# Fitting an antibody to a charged helical surface

How can an antibody grip a surface where hydrophobic side chains lie among flexible, charged ones? Burying nonpolar atoms is generally favorable, but stripping water from a charge is costly unless a partner compensates. This was the problem posed by a largely helical site on the target, a pyridoxamine 5'-phosphate oxidase putative domain-containing protein from Anaeromyxobacter.

Target sequence: MISHDLSAFLESGVSILLASRDARLVPDCVRAVGARVEAGGTELTVLVPEASAGRCPAALRESGRVAVMFSRPTDHHTIQVKGQVAALAPAAEAERPLVERYTCALARELALVGVPPRLTLRVDRWPCLAVRLRVDGLFVQTPGPGAGAPLGTAVPPERAP

Starting antibody Fv: VH: QVQLVQSGAEVKKPGSSVKVSCKASGYSFSKAPMHWVRQAPGQGLEWMGEIFPIFDYRDYNQRFKGRVTITADESTSTAYMELSSLRSEDTAVYYCARDKGRNSWYIEIWGQGTLVTVSS VL: DIVMTQTPLSLSVTPGQPASISCRSSQSLQLLNGKTGLHWYLQKPGQSPQLLIYEVSNRASGVPDRFSGSGSGTDFTLKISRVEAEDVGVYYCMQSIEVPDTFGQGTKLEIK

Co-folded model of the target and the binder:
Amino acid sequence: MISHDLSAFLESGVSILLASRDARLVPDCVRAVGARVEAGGTELTVLVPEASAGRCPAALRESGRVAVMFSRPTDHHTIQVKGQVAALAPAAEAERPLVERYTCALARELALVGVPPRLTLRVDRWPCLAVRLRVDGLFVQTPGPGAGAPLGTAVPPERAP
Amino acid sequence: QVQLVQSGAEVKKPGSSVKVSCKASGYSFSKAPMHWVRQAPGQGLEWMGEIFPIFDYRDYNQRFKGRVTITADESTSTAYMELSSLRSEDTAVYYCARDKGRNSWYIEIWGQGTLVTVSS
Amino acid sequence: DIVMTQTPLSLSVTPGQPASISCRSSQSLQLLNGKTGLHWYLQKPGQSPQLLIYEVSNRASGVPDRFSGSGSGTDFTLKISRVEAEDVGVYYCMQSIEVPDTFGQGTKLEIK
Repeated sequence: MISHDLSAFLESGVSILLASRDARLVPDCVRAVGARVEAGGTELTVLVPEASAGRCPAALRESGRVAVMFSRPTDHHTIQVKGQVAALAPAAEAERPLVERYTCALARELALVGVPPRLTLRVDRWPCLAVRLRVDGLFVQTPGPGAGAPLGTAVPPERAP
Repeated sequence: QVQLVQSGAEVKKPGSSVKVSCKASGYSFSKAPMHWVRQAPGQGLEWMGEIFPIFDYRDYNQRFKGRVTITADESTSTAYMELSSLRSEDTAVYYCARDKGRNSWYIEIWGQGTLVTVSS
Repeated sequence: DIVMTQTPLSLSVTPGQPASISCRSSQSLQLLNGKTGLHWYLQKPGQSPQLLIYEVSNRASGVPDRFSGSGSGTDFTLKISRVEAEDVGVYYCMQSIEVPDTFGQGTKLEIK
């Protein structure tokens, strides 16, 4: 279950990498350009530019499994979301404002670490594929103590991000 | 439509500072980059720096060694360029110019220019 | 800094005849998104510069179709198919791919 605080992080101007493996277990990793936590907090929609999707759509259909890495550029706070592919389709035009808001949020975060906005804003991000996943794992991957630890209600609170 | 109106000509002494204003109208001021470009008499165009107000972002040509400061006032839709420690070779016409921005990046609209003369 | 080199620096053209201006950059201006950050400006006598061509070959609004741009990588050309009296001024190429933005030296076009 994705909490409200985690949803705010996943939907912020964070770096997003989406990966899947085909039947040969070859990783196929692409940059994503926005995410939305669905109502109920059990599903996540991730937007991938069609121009840079490569083999990723085929790998997603083959394996039915997906992992998404979310990293904040300013402090390297990193969350990995794992799940199963629930849907894969072209993103509707109504999703374009989400990609625009993400792009502005990312440009703001990257500017804080010295990346000129022109470099972030000039990347073409539309049209997109929408990858919806049913979440079955949440992990902290922030470098340091607790890297790789699962997020969950059964885990003692001594886990660090 | 889109207009950039600059402050009037100035005569300055070496060692002083000048602050040129550029009032924008006809677009959402904070959502497009603004450049400053100068042209010495009989010379070509020299890029000085940029501001992108919505991101609170500034960048400068290192040739000016920290003598240039670019600011913006979003409430008045006005950009400013201040050049300090003036020298005679700073005599030029100074332009503000709005960039297209976003996925295409090029200077699209220019102000009328402001002549700054630096002499003793 | 990316150096932009224009040739010729001066050009005298009989009205109705074609003109051609070359711009060469010290490194490729092609971006990963397939666009190229090369633009052309005209500064008529006594005026501010004005956008003529953006992203190599796209005419700005109001620019006559006798103006065309071409090129790729590091080598670019502005052409005027039939020069008219109103075309006099100084032509500049500019790169926008990295800070500082840089201009060519300018090409002065005159009617002869």

All structures were computed, and each mutation's effect was inferred from how a model rated the interface, with nothing measured. Each candidate was built on, and compared with, the incumbent, the best design so far. Antibody residues are labeled VH or VL, and all others belong to the target. Numbering is sequential along each chain.

## 1. VH tyrosine 57 to proline

VH Tyr57, in CDR-H2, rested against the target's Pro116 and Pro117. Replacing it with proline was predicted to destabilize the complex greatly. No reliable binding pose emerged, but proline may have both removed a packing surface and distorted the loop.

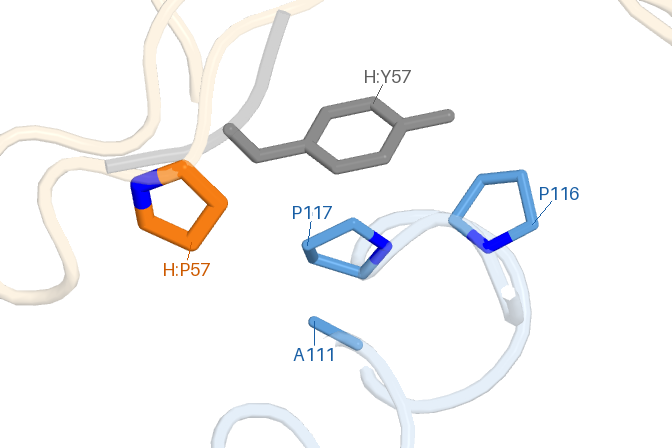
VH tyrosine 57 to proline beside Ala111, Pro116 and Pro117, with the old side chain gray, the new one orange and target residues blue. Here and below, any dashes link polar atoms that lie close in one sampled model; the text goes by what most predictions agree on, which may be fewer bonds.

## 2. VL isoleucine 97 to glutamate

VL Ile97, in CDR-L3, hydrogen-bonded to Arg122 through its backbone. Glutamate was predicted to be neutral, and the incumbent stayed. The bond persisted and no salt bridge formed, suggesting that the main chain did the work here.

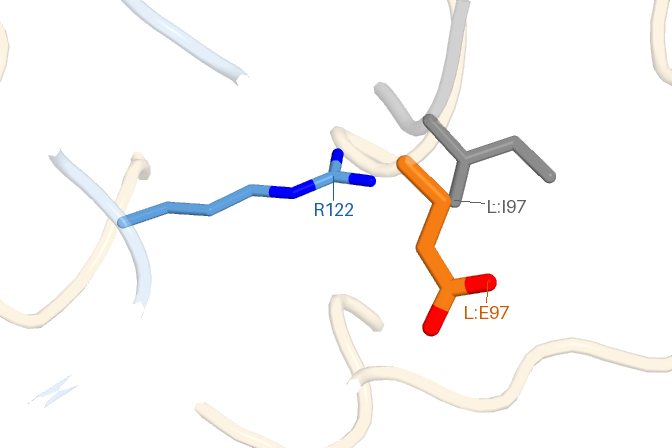
VL isoleucine 97 to glutamate beside Arg122.

## 3. VH phenylalanine 52 to arginine and tyrosine 57 to phenylalanine

In CDR-H2, VH Phe52 touched Pro117 and Leu121, while VH Tyr57 covered Pro116 and Pro117. The calculation strongly disfavored the double mutation. The antibody could not be placed with confidence. A charge against a hydrophobic patch was a plausible cause, although neither mutation was tested alone.

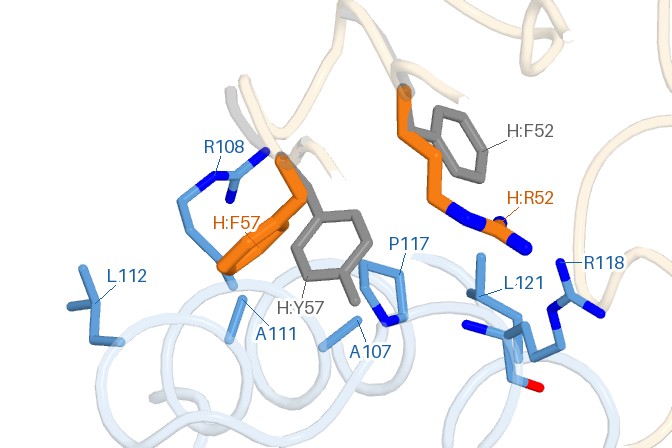
VH phenylalanine 52 to arginine and tyrosine 57 to phenylalanine, laid onto the earlier pose near Pro117, Arg118 and Leu121.

## 4. VL leucine 31 to arginine

VL Leu31, in CDR-L1, lay against Arg122. With arginine there, predicted affinity was much lower. The pose was too uncertain to interpret, but repulsion between the two arginines could have been responsible.

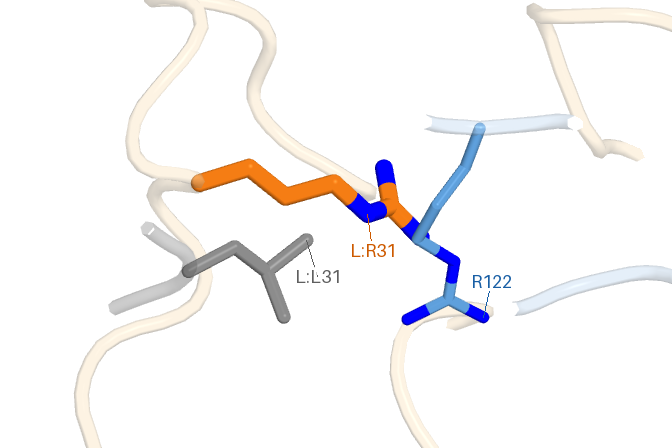
VL leucine 31 to arginine beside Arg122.

## 5. VH tyrosine 57 to methionine and tryptophan 105 to valine

VH Tyr57 contacted the target's proline pair, and VH Trp105, in CDR-H3, leaned on Arg118 and Leu121. Together the mutations were predicted to be neutral, and neither was kept.

The antibody shifted, bringing VH Met57 against Arg108, Pro117 and Leu121, and VH Val105 against Arg118 and Arg122. VH Glu50 gained a salt bridge to Arg122, while VH Phe52 and VH Phe55 lost some packing. Gains and losses apparently canceled.

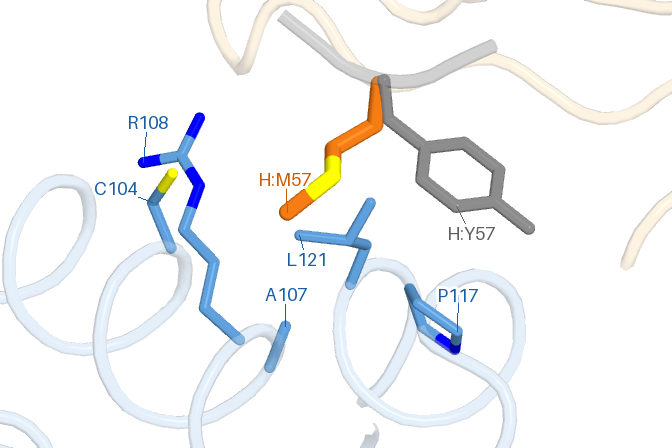
VH tyrosine 57 to methionine near Arg108, Pro117 and Leu121, with the old binder laid onto the new pose.

## 6. VH phenylalanines 52 and 55 to tyrosine

Both CDR-H2 rings touched Pro117 and Leu121, and VH Phe55 also reached Cys104, Ala107 and Arg108. Adding a hydroxyl to each was predicted to stabilize the complex, and this candidate became the incumbent.

In a shifted pose, both tyrosines met Leu121, and VH Tyr55 also lay against Glu100 and Thr103. Arg122 left VL Leu31 and VL Asn33 and formed salt bridges with VH Glu50 and VH Asp99. The more polar rings may have favored an arrangement with better charge pairing, though their separate contributions remained unknown.

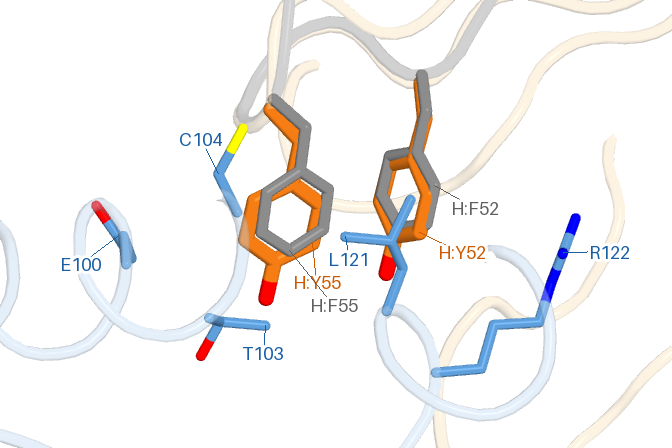
VH phenylalanines 52 and 55 to tyrosine near Glu100, Thr103 and Leu121, with the old binder laid onto the new pose.

## 7. VH lysine 31 to arginine

VH Lys31, in CDR-H1, sat near the like-charged Arg96. Arginine was predicted to be beneficial and was carried forward. Although still close to that positive charge, it packed against Arg96 and formed a salt bridge with Glu100. Its broad, flat guanidinium group probably allowed contacts that lysine's amine had not.

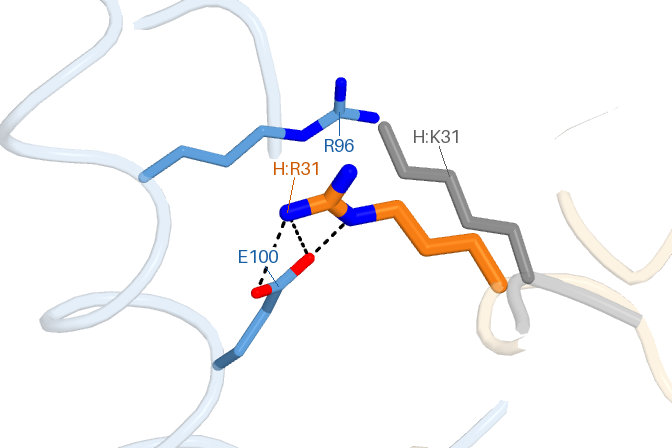
VH lysine 31 to arginine beside Arg96 and Glu100.

## 8. VH tyrosine 55 to leucine and arginine 102 to lysine

VH Tyr55 contacted Glu100, Thr103, Cys104 and Leu121. VH Arg102, in CDR-H3, lay near Arg96, paired with Asp124 and hydrogen-bonded to the Trp126 backbone. Predicted affinity was far lower for this candidate.

The pose moved, taking VH Leu55 to Cys104, Ala107 and Pro117, with a backbone hydrogen bond to Arg108. VH Lys102 only grazed the target, and VH Arg31 lost its bridge to Glu100. Either mutation could have undone the polar network, despite lysine's retained charge.

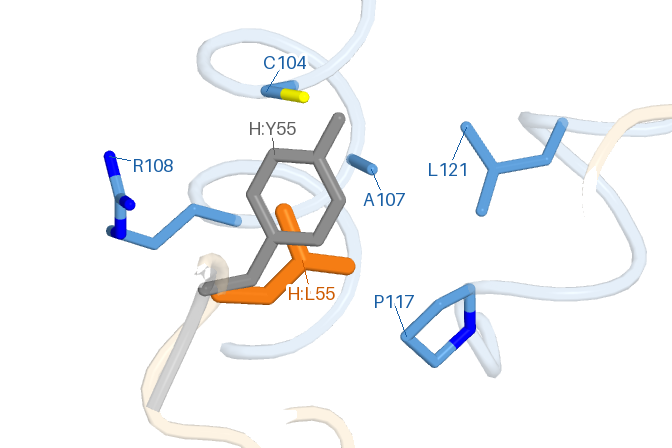
VH tyrosine 55 to leucine near Cys104, Ala107, Arg108 and Pro117, with the old binder laid onto the new pose.

## 9. VL asparagine 33 to aspartate

VL Asn33, in CDR-L1, had originally bonded to the Arg122 backbone but had no consistent partner in the incumbent. The calculation favored aspartate, which was kept.

VL Asp33 formed a salt bridge with Arg122, which gave up its bridges to VH Glu50 and VH Asp99, while VH Trp105 gained contact with Leu121. The new carboxylate may have offered Arg122 a better-placed partner.

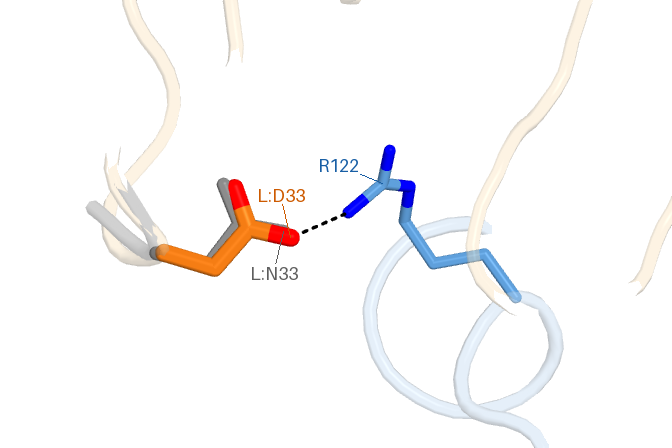
VL asparagine 33 to aspartate beside Arg122.

## 10. VH tyrosine 52 to histidine

VH Tyr52 rested on Leu121. Histidine was predicted to be deleterious. It made no lasting contact with the target, probably because its smaller, more polar ring covered the leucine poorly.

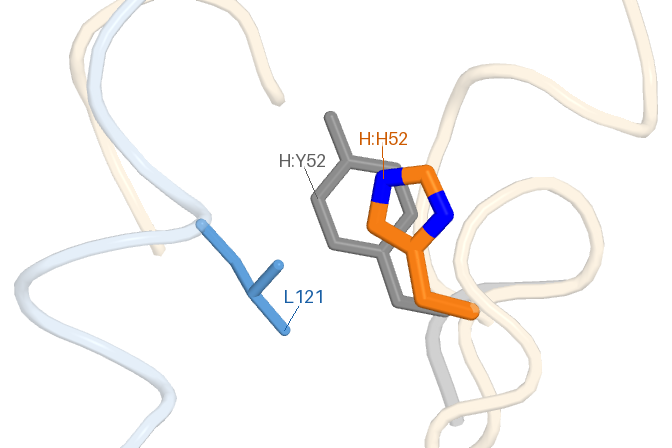
VH tyrosine 52 to histidine beside Leu121.

## 11. VL aspartate 101 to arginine

VL Asp101, in CDR-L3, formed a salt bridge with Arg118. Reversing its charge was predicted to destabilize the complex severely. Arg118 now faced another cation and, despite a new bond to the VL Ile97 backbone, lost its links to VH Glu50 and VL Ser96. Repulsion seemed to have disrupted the surrounding network.

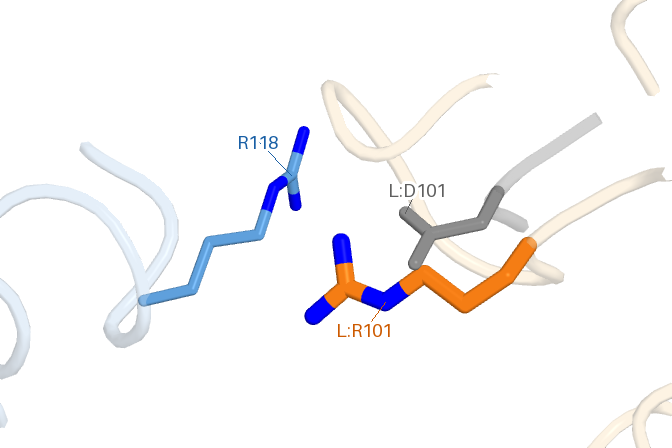
VL aspartate 101 to arginine beside Arg118.

## 12. VH tyrosine 52 to threonine and serine 104 to asparagine

VH Tyr52 covered Leu121, whereas VH Ser104, in CDR-H3, only brushed Arg122. The pair of mutations was strongly disfavored by the calculation. VH Thr52 lost the leucine contact, and VH Asn104 remained marginal. Loss of the ring was the likelier cause, though an effect on CDR-H3 could not be excluded.

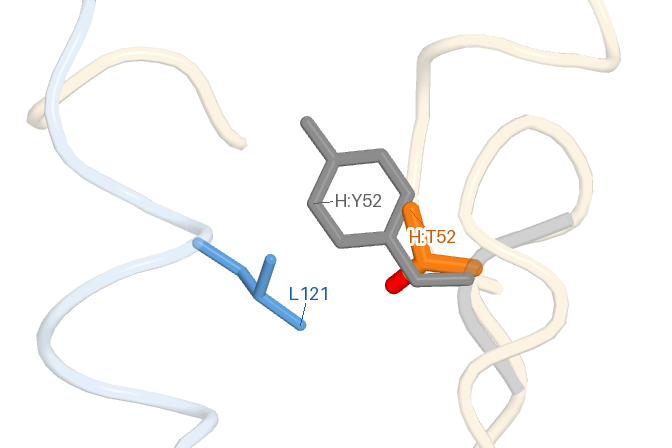
VH tyrosine 52 to threonine beside Leu121.

## 13. VH asparagine 103 to glutamate and VL valine 99 to tyrosine

VH Asn103, in CDR-H3, shared a main-chain hydrogen bond with Arg122, lay against Asp124 and bonded to that residue's backbone. VL Val99, in CDR-L3, scarcely reached Arg118. The combination was predicted to be highly deleterious.

VL Tyr99 gained packing against Pro117 and Arg118 and a hydrogen bond to the latter, but VH Glu103 lost the asparagine's bonds. A longer, acidic side chain beside Asp124 may have outweighed those gains, although the tyrosine could also have hurt.

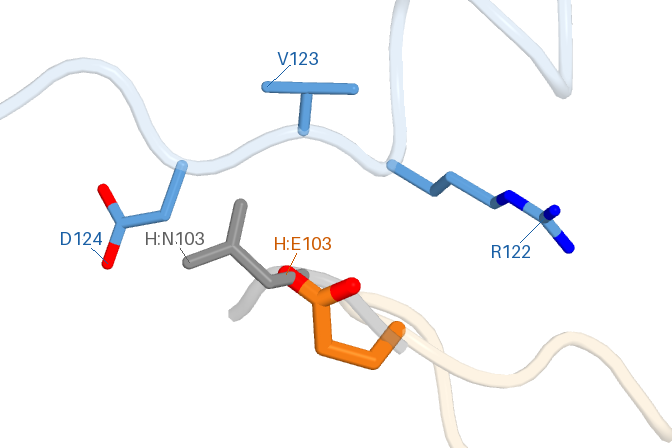
VH asparagine 103 to glutamate beside Arg122, Val123 and Asp124.

## 14. VH asparagine 103 to leucine

Here VH Asn103, bonded to the backbones of Arg122 and Asp124, was mutated alone. Predicted affinity was much lower. Leucine preserved main-chain bonding to Arg122 and packing against Asp124, but lost the hydrogen bond to the Asp124 backbone. Since the two side chains are similar in size, the polar amide was probably what mattered.

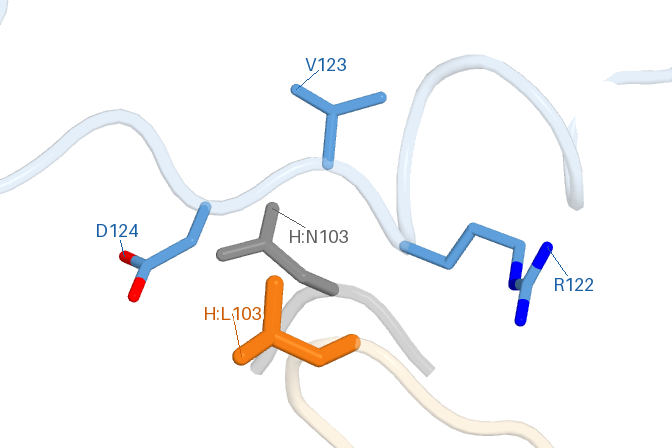
VH asparagine 103 to leucine beside Arg122, Val123 and Asp124.

## The final incumbent and what the target favored

Candidate 9 ranked highest, with predicted affinity far above that of the start and a confidently modeled interface. It carried the mutations to VH Arg31, VH Tyr52, VH Tyr55 and VL Asp33.

Final sequence: VH: QVQLVQSGAEVKKPGSSVKVSCKASGYSFSRAPMHWVRQAPGQGLEWMGEIYPIYDYRDYNQRFKGRVTITADESTSTAYMELSSLRSEDTAVYYCARDKGRNSWYIEIWGQGTLVTVSS VL: DIVMTQTPLSLSVTPGQPASISCRSSQSLQLLDGKTGLHWYLQKPGQSPQLLIYEVSNRASGVPDRFSGSGSGTDFTLKISRVEAEDVGVYYCMQSIEVPDTFGQGTKLEIK

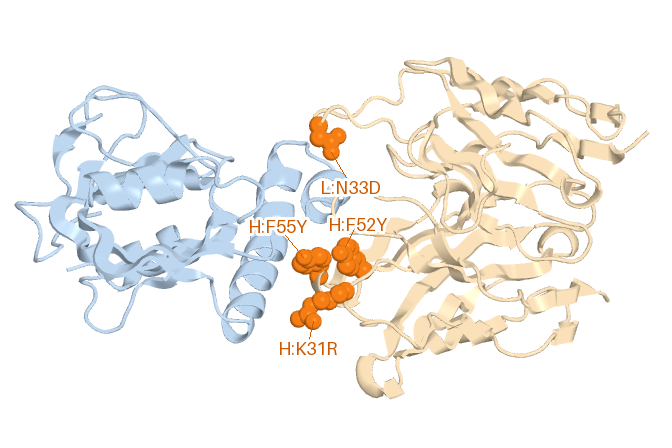
The final complex, with the target pale blue, the binder pale orange and side chains that differ from the start as orange spheres.

The predictions favored large aromatic side chains around Leu121, supplied by VH Tyr52, VH Tyr55, VH Tyr57 and VH Trp105, although the last two tolerated joint replacement by methionine and valine in the starting design. They also favored acidic partners for the neighboring arginines: VH Glu50 and VL Asp101 for Arg118, and VL Asp33 for Arg122. Elsewhere, the preferred design used VH Arg31 to reach Glu100, VH Arg102 to pack against Asp124, and the neutral amide of VH Asn103 to bond to the Asp124 backbone.

The predictions argued against proline at VH 57, small or charged residues at VH 52, loss of the amide at VH 103, joint replacement of VH Tyr55 and VH Arg102, and arginine at VL 31 or VL 101. Overall, they favored a binder that covered the hydrophobic patch with broad rings and gave the surrounding polar groups well-placed partners.